# Swapping residues in a minibinder against a GreA/GreB family elongation factor

The binder covers a patch of strands, loops and short helices on a GreA/GreB family elongation factor from an unclassified Jatrophihabitans. This surface combines hydrophobic side chains, a loop rich in serine and threonine, and several acidic residues.

Target sequence: MTMIVPSLSPSAHAALAARLEDLQAQRTQTAIESIPPGGSGDAADHAGNVEALIRLGELDARIAALQVQLQAPITEAPAAQVAEIGSLVTLRFSDDDEDQQFLIGLVEQAAPGVEVITPTSPLGAVLLGAQPGDELTYRVASGASMTVTLLEIAG

Starting binder, 83 residues: SRRRRRRRLRNGRFTAREMRRILKRLEARFPIDEDGKEFLLLLLRAPNEEEEERTFEAGIREHPRKREEFRAMFESFLRIVAQ

Predicted complex (target, then binder):
């Protein structure tokens, strides 16, 4: 299926780009730490340099992976595969075995009897941009941390 | 359930655990401010369905611009407590 190409929503792309910038800043700092201040090539300096070089290699691998991800097209074609305002989502709450279906949107726009998640609610905020299979954590006003799994998006 | 009068159970008030569960579910789905939280706490303390309805009607009267939000919360509350 050559027509199925991984793609990023605009919000996912922006989030990954911001993470890439953060990792590049960390790499710059780590590269500075890998250079001894005195410029000496003494063997005693190698232990600290090796640790910094290991961290630098790990950062480079993560940066490279993010750069590949950011080459994905930015399209709305898989918007049916990400939750957005107007999506009908099926969720499984961690404290409940039943799947429940909700419309993401304003309560004024829902037909009577339709369960709603508002986009500005804690759950709504983490659902926007999420994909089926994602496990999402959110914090309610009482301070409790809750978990839900996004199972399906219909709509 | 072996109980013959589900209305009496709802009049008997929720346990603290049940109240927390109901609140967490509603807090997740709605942007609940202080007025909404007070509304929900009054619903949870209502001794019967008649008092629940009066609480809903009072909430809408006190906050007419939140009518649809309070209705959605009230309907969700009723579904949660109906099992």

All structures and binding outcomes described here are computed predictions, and none is a measurement.

At the start, the end of binder helix 1 grips the target through its backbone: Ala28 hydrogen-bonds to target Ser121 and Leu123, and Arg29 to target Thr118 and Ser121. Binder Arg25 forms salt bridges with target Asp95 and Asp96, while helix 4 lies against target Val107, Glu108 and Glu115. Each mutant is made from, and compared with, the working design, meaning the best design so far.

Mutant 1. Ala28Met/Glu38Arg gives a large predicted loss. Binder Ala28 nestles against target Leu123 and Tyr138, whereas Glu38, in helix 2, has no stable contact with the target. The mutant cannot be placed reliably, so its contacts are unknown. Methionine may be too bulky for such a close approach, but the two swaps are not separated here.

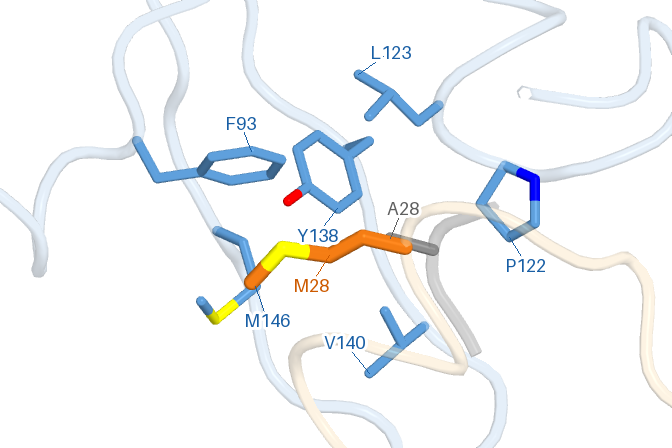
Ala28Met overlaid on the earlier pose near target Leu123, Tyr138 and Val140, with the old side chain gray, the new one orange and target residues blue. Only one of the repeated predictions is pictured each time, with dashes for its possible hydrogen bonds; the text follows the consensus of the predictions, so the two can differ.

Mutant 2. Glu27Arg comes out far behind in the prediction. The glutamate, in binder helix 1, rests against target Val140, and with arginine there is no dependable model of the complex. The swap both lengthens the side chain and reverses its charge, and either change could unsettle this end of the helix.

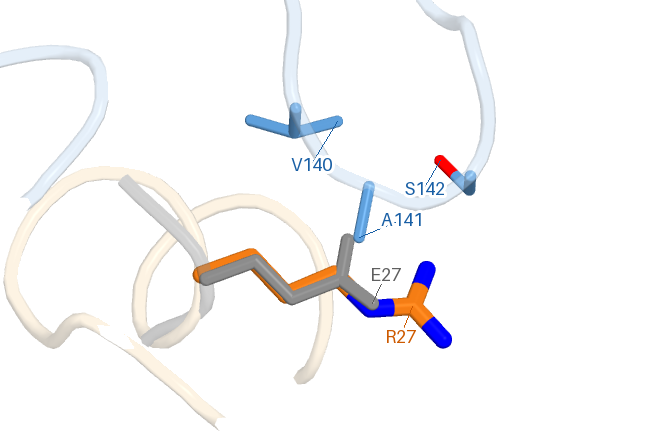
Glu27Arg overlaid on the earlier pose, beside target Val140, Ala141 and Ser142.

Mutant 3. With Glu27Gln/Arg29Phe, the modelled interface deteriorates sharply. Binder Arg29 lies against target Phe102 and Ile117, forms a salt bridge with Glu115 and hydrogen-bonds to the backbone of Val116. Phenylalanine lacks that polar chemistry, and glutamine removes the binder's charge beside target Val140. The mutant's position on the target is uncertain, and neither swap can be blamed alone.

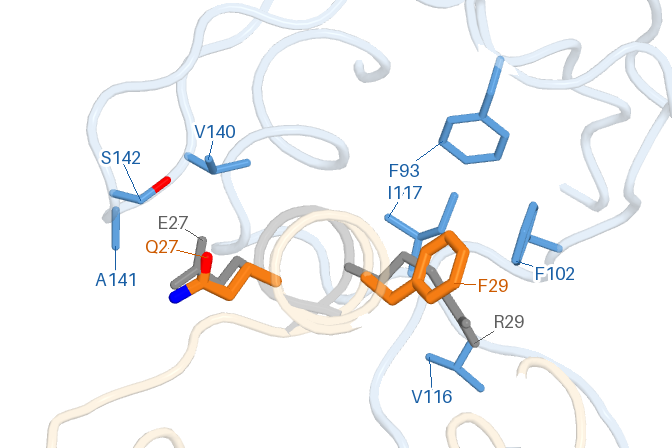
Glu27Gln/Arg29Phe overlaid on the earlier pose, with target Phe102, Ile117 and Val140.

Mutant 4. The predicted effect of Glu27Ala is strongly negative. Alanine removes most of the side chain that meets target Val140, and again no trustworthy pose emerges. Since a small neutral residue and a long positive one both fare badly, the glutamate itself probably contributes through its reach or its carboxylate.

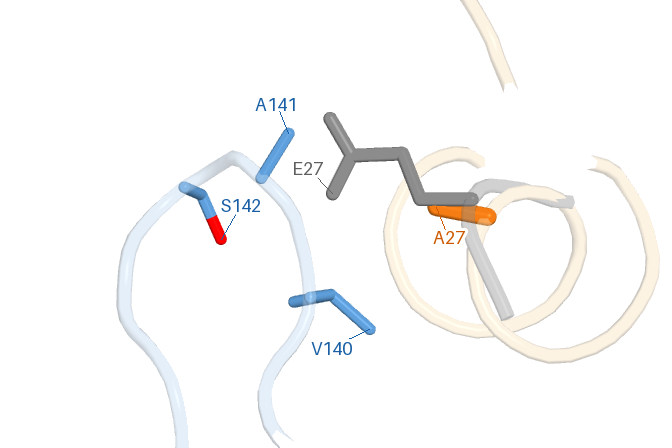
Glu27Ala overlaid on the earlier pose, near target Val140, Ala141 and Ser142.

Mutant 5. Glu69Asp brings a predicted loss, so the starting binder remains the working design. Glu69, in binder helix 4, only grazes target Val107, and the mutant has no well-defined placement. So faint a contact hardly explains the result, although aspartate's shorter reach and lower helix propensity may matter.

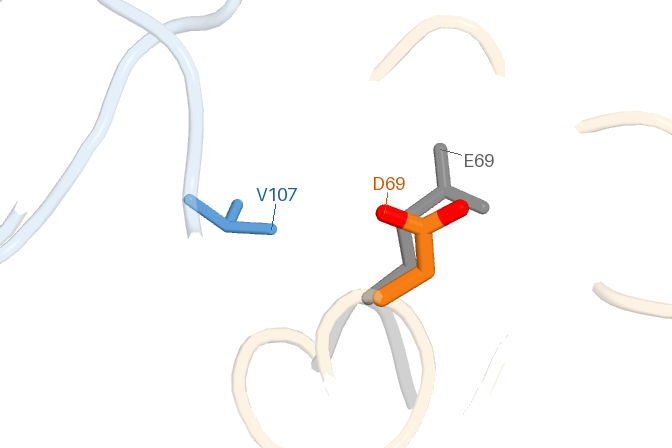
Glu69Asp overlaid on the earlier pose, next to target Val107.

Mutant 6. Ala28Gly improves the modelled interface and is carried into the working design. Glycine gives up the methyl group that touches target Leu123 and Tyr138 but keeps the backbone hydrogen bonds to Ser121 and Leu123. Binder Arg29 also loses contact with target Ile117. A gain despite less packing suggests that space is tight here, and that the backbone settles more comfortably without a side chain.

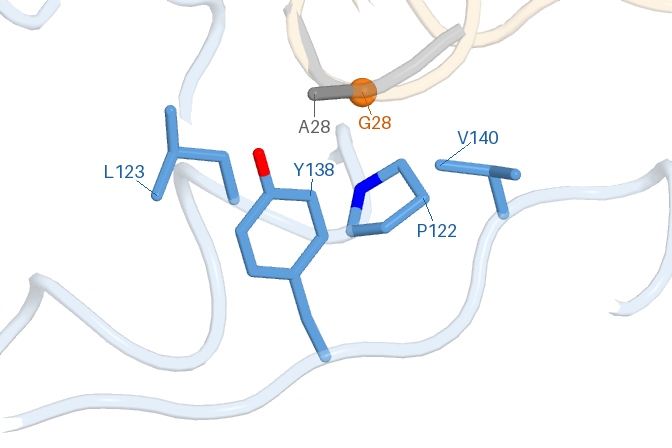
Ala28Gly, with the old binder overlaid on the new pose, near target Pro122, Leu123 and Tyr138.

Mutant 7. Pro64Gly comes out behind in the prediction. Neither residue at this binder loop position makes a lasting contact with the target. Elsewhere, binder Arg21 loses a salt bridge to target Asp96, while Arg29 regains its contact with target Ile117. Proline restricts the backbone and glycine frees it, so a looser loop is one possible cause.

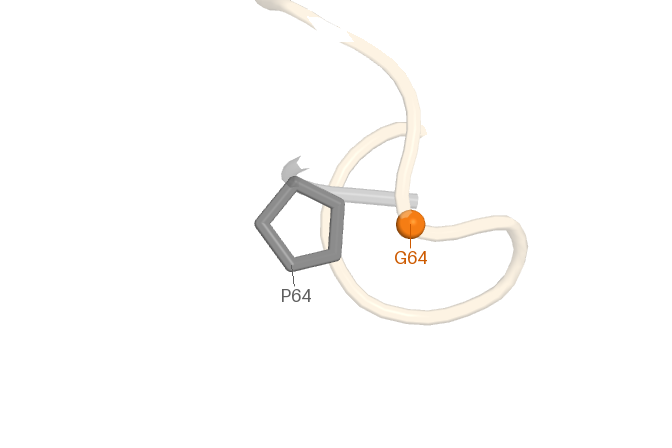
Pro64Gly, with the old binder overlaid on the new pose and no target residue near enough to draw.

Mutant 8. Gly28Met produces a large predicted loss. Glycine's backbone bonds to target Ser121 and Leu123, whereas the methionine mutant cannot be positioned with confidence. This time methionine is the only swap, which supports the inference that bulk at position 28 keeps the two backbones apart, however hydrophobic the surroundings.

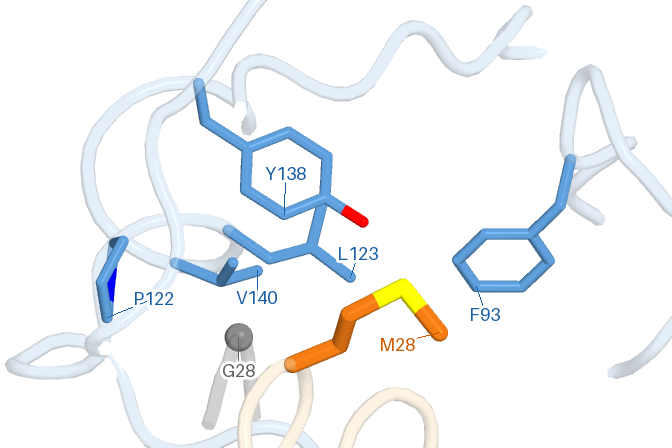
Gly28Met among target Phe93, Pro122, Leu123, Tyr138 and Val140.

Mutant 9. Pro31Asp comes out far ahead in the prediction and becomes the working design. In the binder loop after helix 1, proline simply leans on target Thr118. Aspartate hydrogen-bonds to Thr118, Thr120 and the backbone of Ser121, and also sits against Thr120. A carboxylate accepts hydrogen bonds well from hydroxyls and backbone amides, which probably explains its fit to this target loop. Contacts also return between binder Arg29 and target Ile117, and between binder Glu68 and target Glu108.

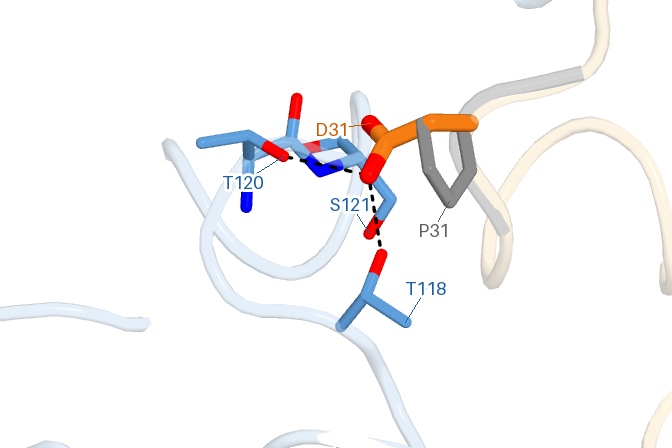
Pro31Asp, with the old binder overlaid on the new pose, beside target Thr118, Thr120 and Ser121.

Mutant 10. Lys24Asn/Arg29Met has a positive predicted effect, and both helix 1 swaps join the working design. Lys24 touches target Ala144 and Met146, while asparagine touches Val140 and Met146 and hydrogen-bonds to Ser142. Binder Glu27 loses a hydrogen bond to that serine. Met29 gives up arginine's polar links to target Glu115 and Val116, yet keeps the packing against Phe102 and Ile117 and the backbone bonds to Thr118 and Ser121. Position 29 thus appears not to need a charge, though the gain belongs to the pair.

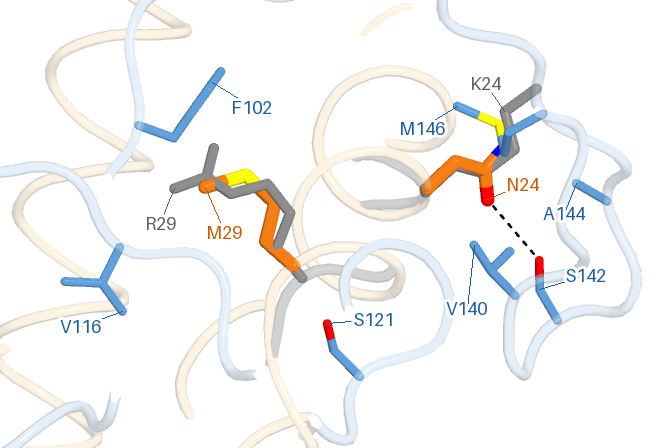
Lys24Asn/Arg29Met, with the old binder overlaid on the new pose, near target Phe102, Val140, Ser142 and Met146.

Mutant 11. Met29Tyr leaves the prediction about level, and methionine stays. Tyrosine retains methionine's contacts and also reaches target Phe93 and Leu123, while binder Glu27 recovers its bond to target Ser142. However, binder Asp31 loses its hydrogen bonds to target Thr118 and Ser121. The extra packing may be offset by that weaker polar fit next door.

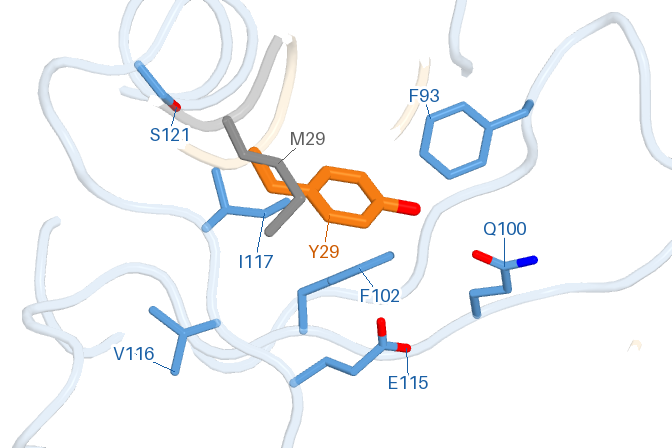
Met29Tyr with target Phe93, Phe102, Ile117 and Ser121.

Mutant 12. Asp35Val/Ile80Leu makes little difference to the modelled interface and is not kept. Binder positions 35, in helix 2, and 80, in helix 4, have no persistent target contact before or after, which is consistent with a neutral result.

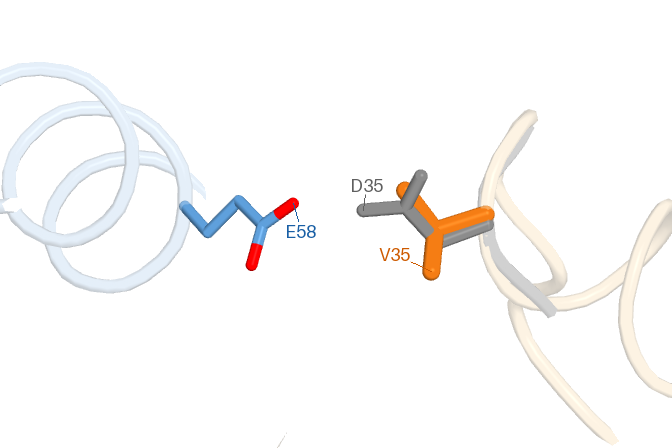
Asp35Val, with the old binder overlaid on the new pose and target Glu58 drawn.

Mutant 13. For Arg3Phe/Asp35Val, the predicted effect is roughly neutral, and the working design is unchanged. Both swaps replace a charge with a hydrophobic group, but neither binder loop position 3 nor position 35 engages the target in either form. The new side chains presumably have no target surface to bury themselves against.

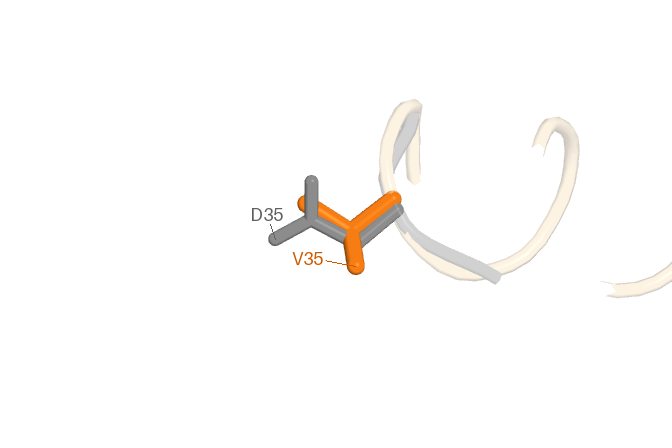
Asp35Val, with the old binder overlaid on the new pose and no target residue within drawing range.

Mutant 14. Asp31Asn/Glu69Gln comes out about even in the prediction and is not adopted. Binder Asn31 preserves the hydrogen bonds to target Thr118, Thr120 and Ser121 and also bonds to the backbone of Thr120. Binder Gln69 settles against target Val107, which glutamate only brushes. Hydrogen bonding may therefore matter more than charge at position 31, although the two swaps could be masking each other.

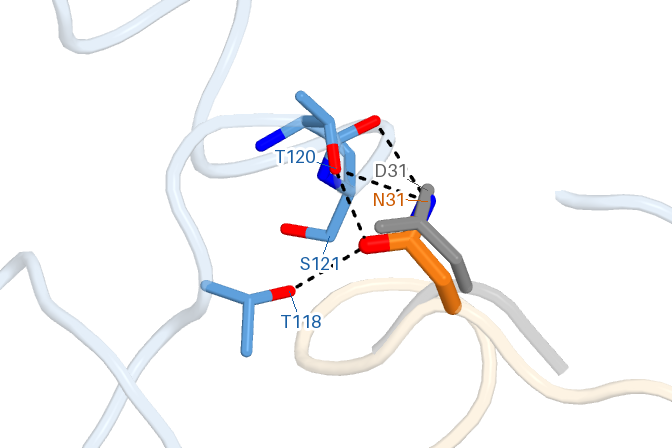
Asp31Asn beside target Thr118, Thr120 and Ser121.

Mutant 15. Glu75Asp yields no clear predicted gain or loss, so glutamate remains. From binder helix 4, Glu75 skims the target loop from Ala111 to Val114, and the shorter aspartate has no consistent contact. That glancing touch seems to contribute little.

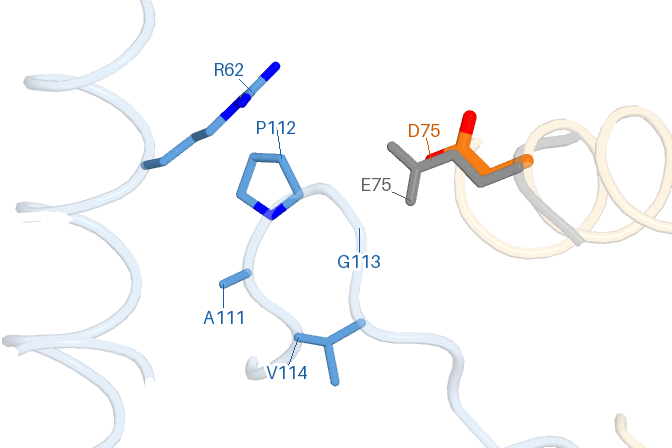
Glu75Asp with target Arg62 and the stretch from Ala111 to Val114.

Mutant 16. With Arg79Phe, the modelled interface holds roughly steady, and arginine is retained. Either side chain, in binder helix 4, lies against target Glu115, suggesting that the positive charge is dispensable. Elsewhere, binder Glu27 gains a hydrogen bond to target Ser142, and binder Asn24 loses contact with target Val140.

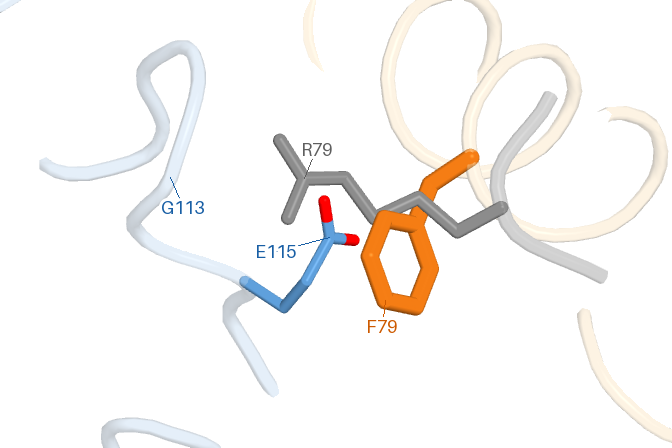
Arg79Phe near target Gly113 and Glu115.

Mutant 17. Arg67Asn has a negative predicted effect and is dropped. Arg67, in binder helix 4, lies along target Glu58 and forms a salt bridge with it, whereas the short, neutral asparagine makes no stable contact. Binder Glu27 and Arg79 gain hydrogen bonds to target Ser142 and the Gly113 backbone, respectively, but these apparently do not make up for the lost charge pair.

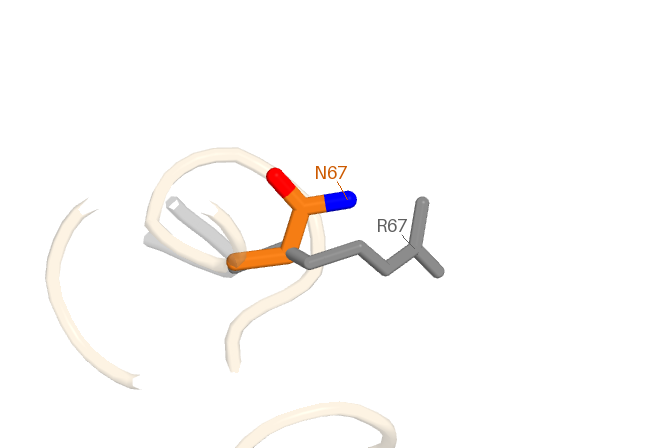
Arg67Asn, with the old binder overlaid on the new pose and no target residue close enough to show.

The best design overall is mutant 10, which carries Lys24Asn/Ala28Gly/Arg29Met/Pro31Asp. It comes out far ahead of the starting binder in the prediction, and its interface is modelled with confidence.

Final sequence: SRRRRRRRLRNGRFTAREMRRILNRLEGMFDIDEDGKEFLLLLLRAPNEEEEERTFEAGIREHPRKREEFRAMFESFLRIVAQ

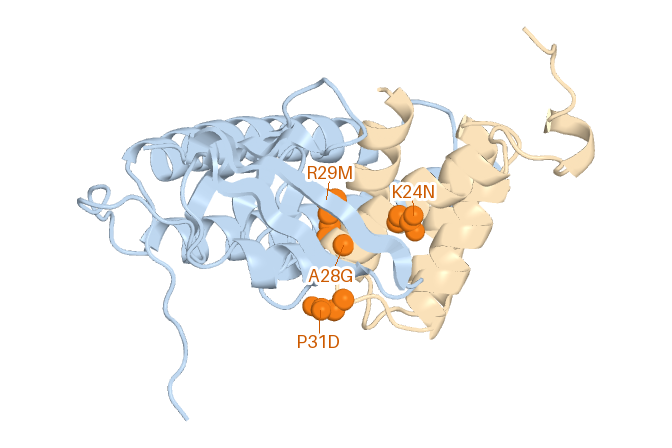
The whole final complex, with the target pale blue, the binder pale orange and the side chains that differ from the start as orange spheres.

Against this target, the predictions favor a binder that brings the backbone of positions 28 and 29 up to target Thr118, Ser121 and Leu123. Glycine is the best residue tried at 28. Position 29 suits a side chain that packs against target Phe102 and Ile117, with methionine and tyrosine about equal. Position 31 favors a short hydrogen-bonding residue facing target Thr118, Thr120 and Ser121: aspartate gives the largest predicted gain, and asparagine appears workable. Glutamate is preferred at 27, beside target Val140, and Asn24 fits next to target Ser142, although it is tested only together with Met29.

Around this core, the favored design matches the target's acidic residues with arginines: binder Arg21 and Arg25 meet Asp95 and Asp96, and binder Arg67 and Arg71 meet Glu58. Of these, only Arg67 is probed by a swap. Binder Phe30 and Ala72 cover target Val107. The predictions argue against bulk at binder position 28, arginine or alanine at 27, glycine at 64, asparagine at 67 and aspartate at 69, and they show no clear benefit from the swaps tried at 3, 35, 75, 79 and 80.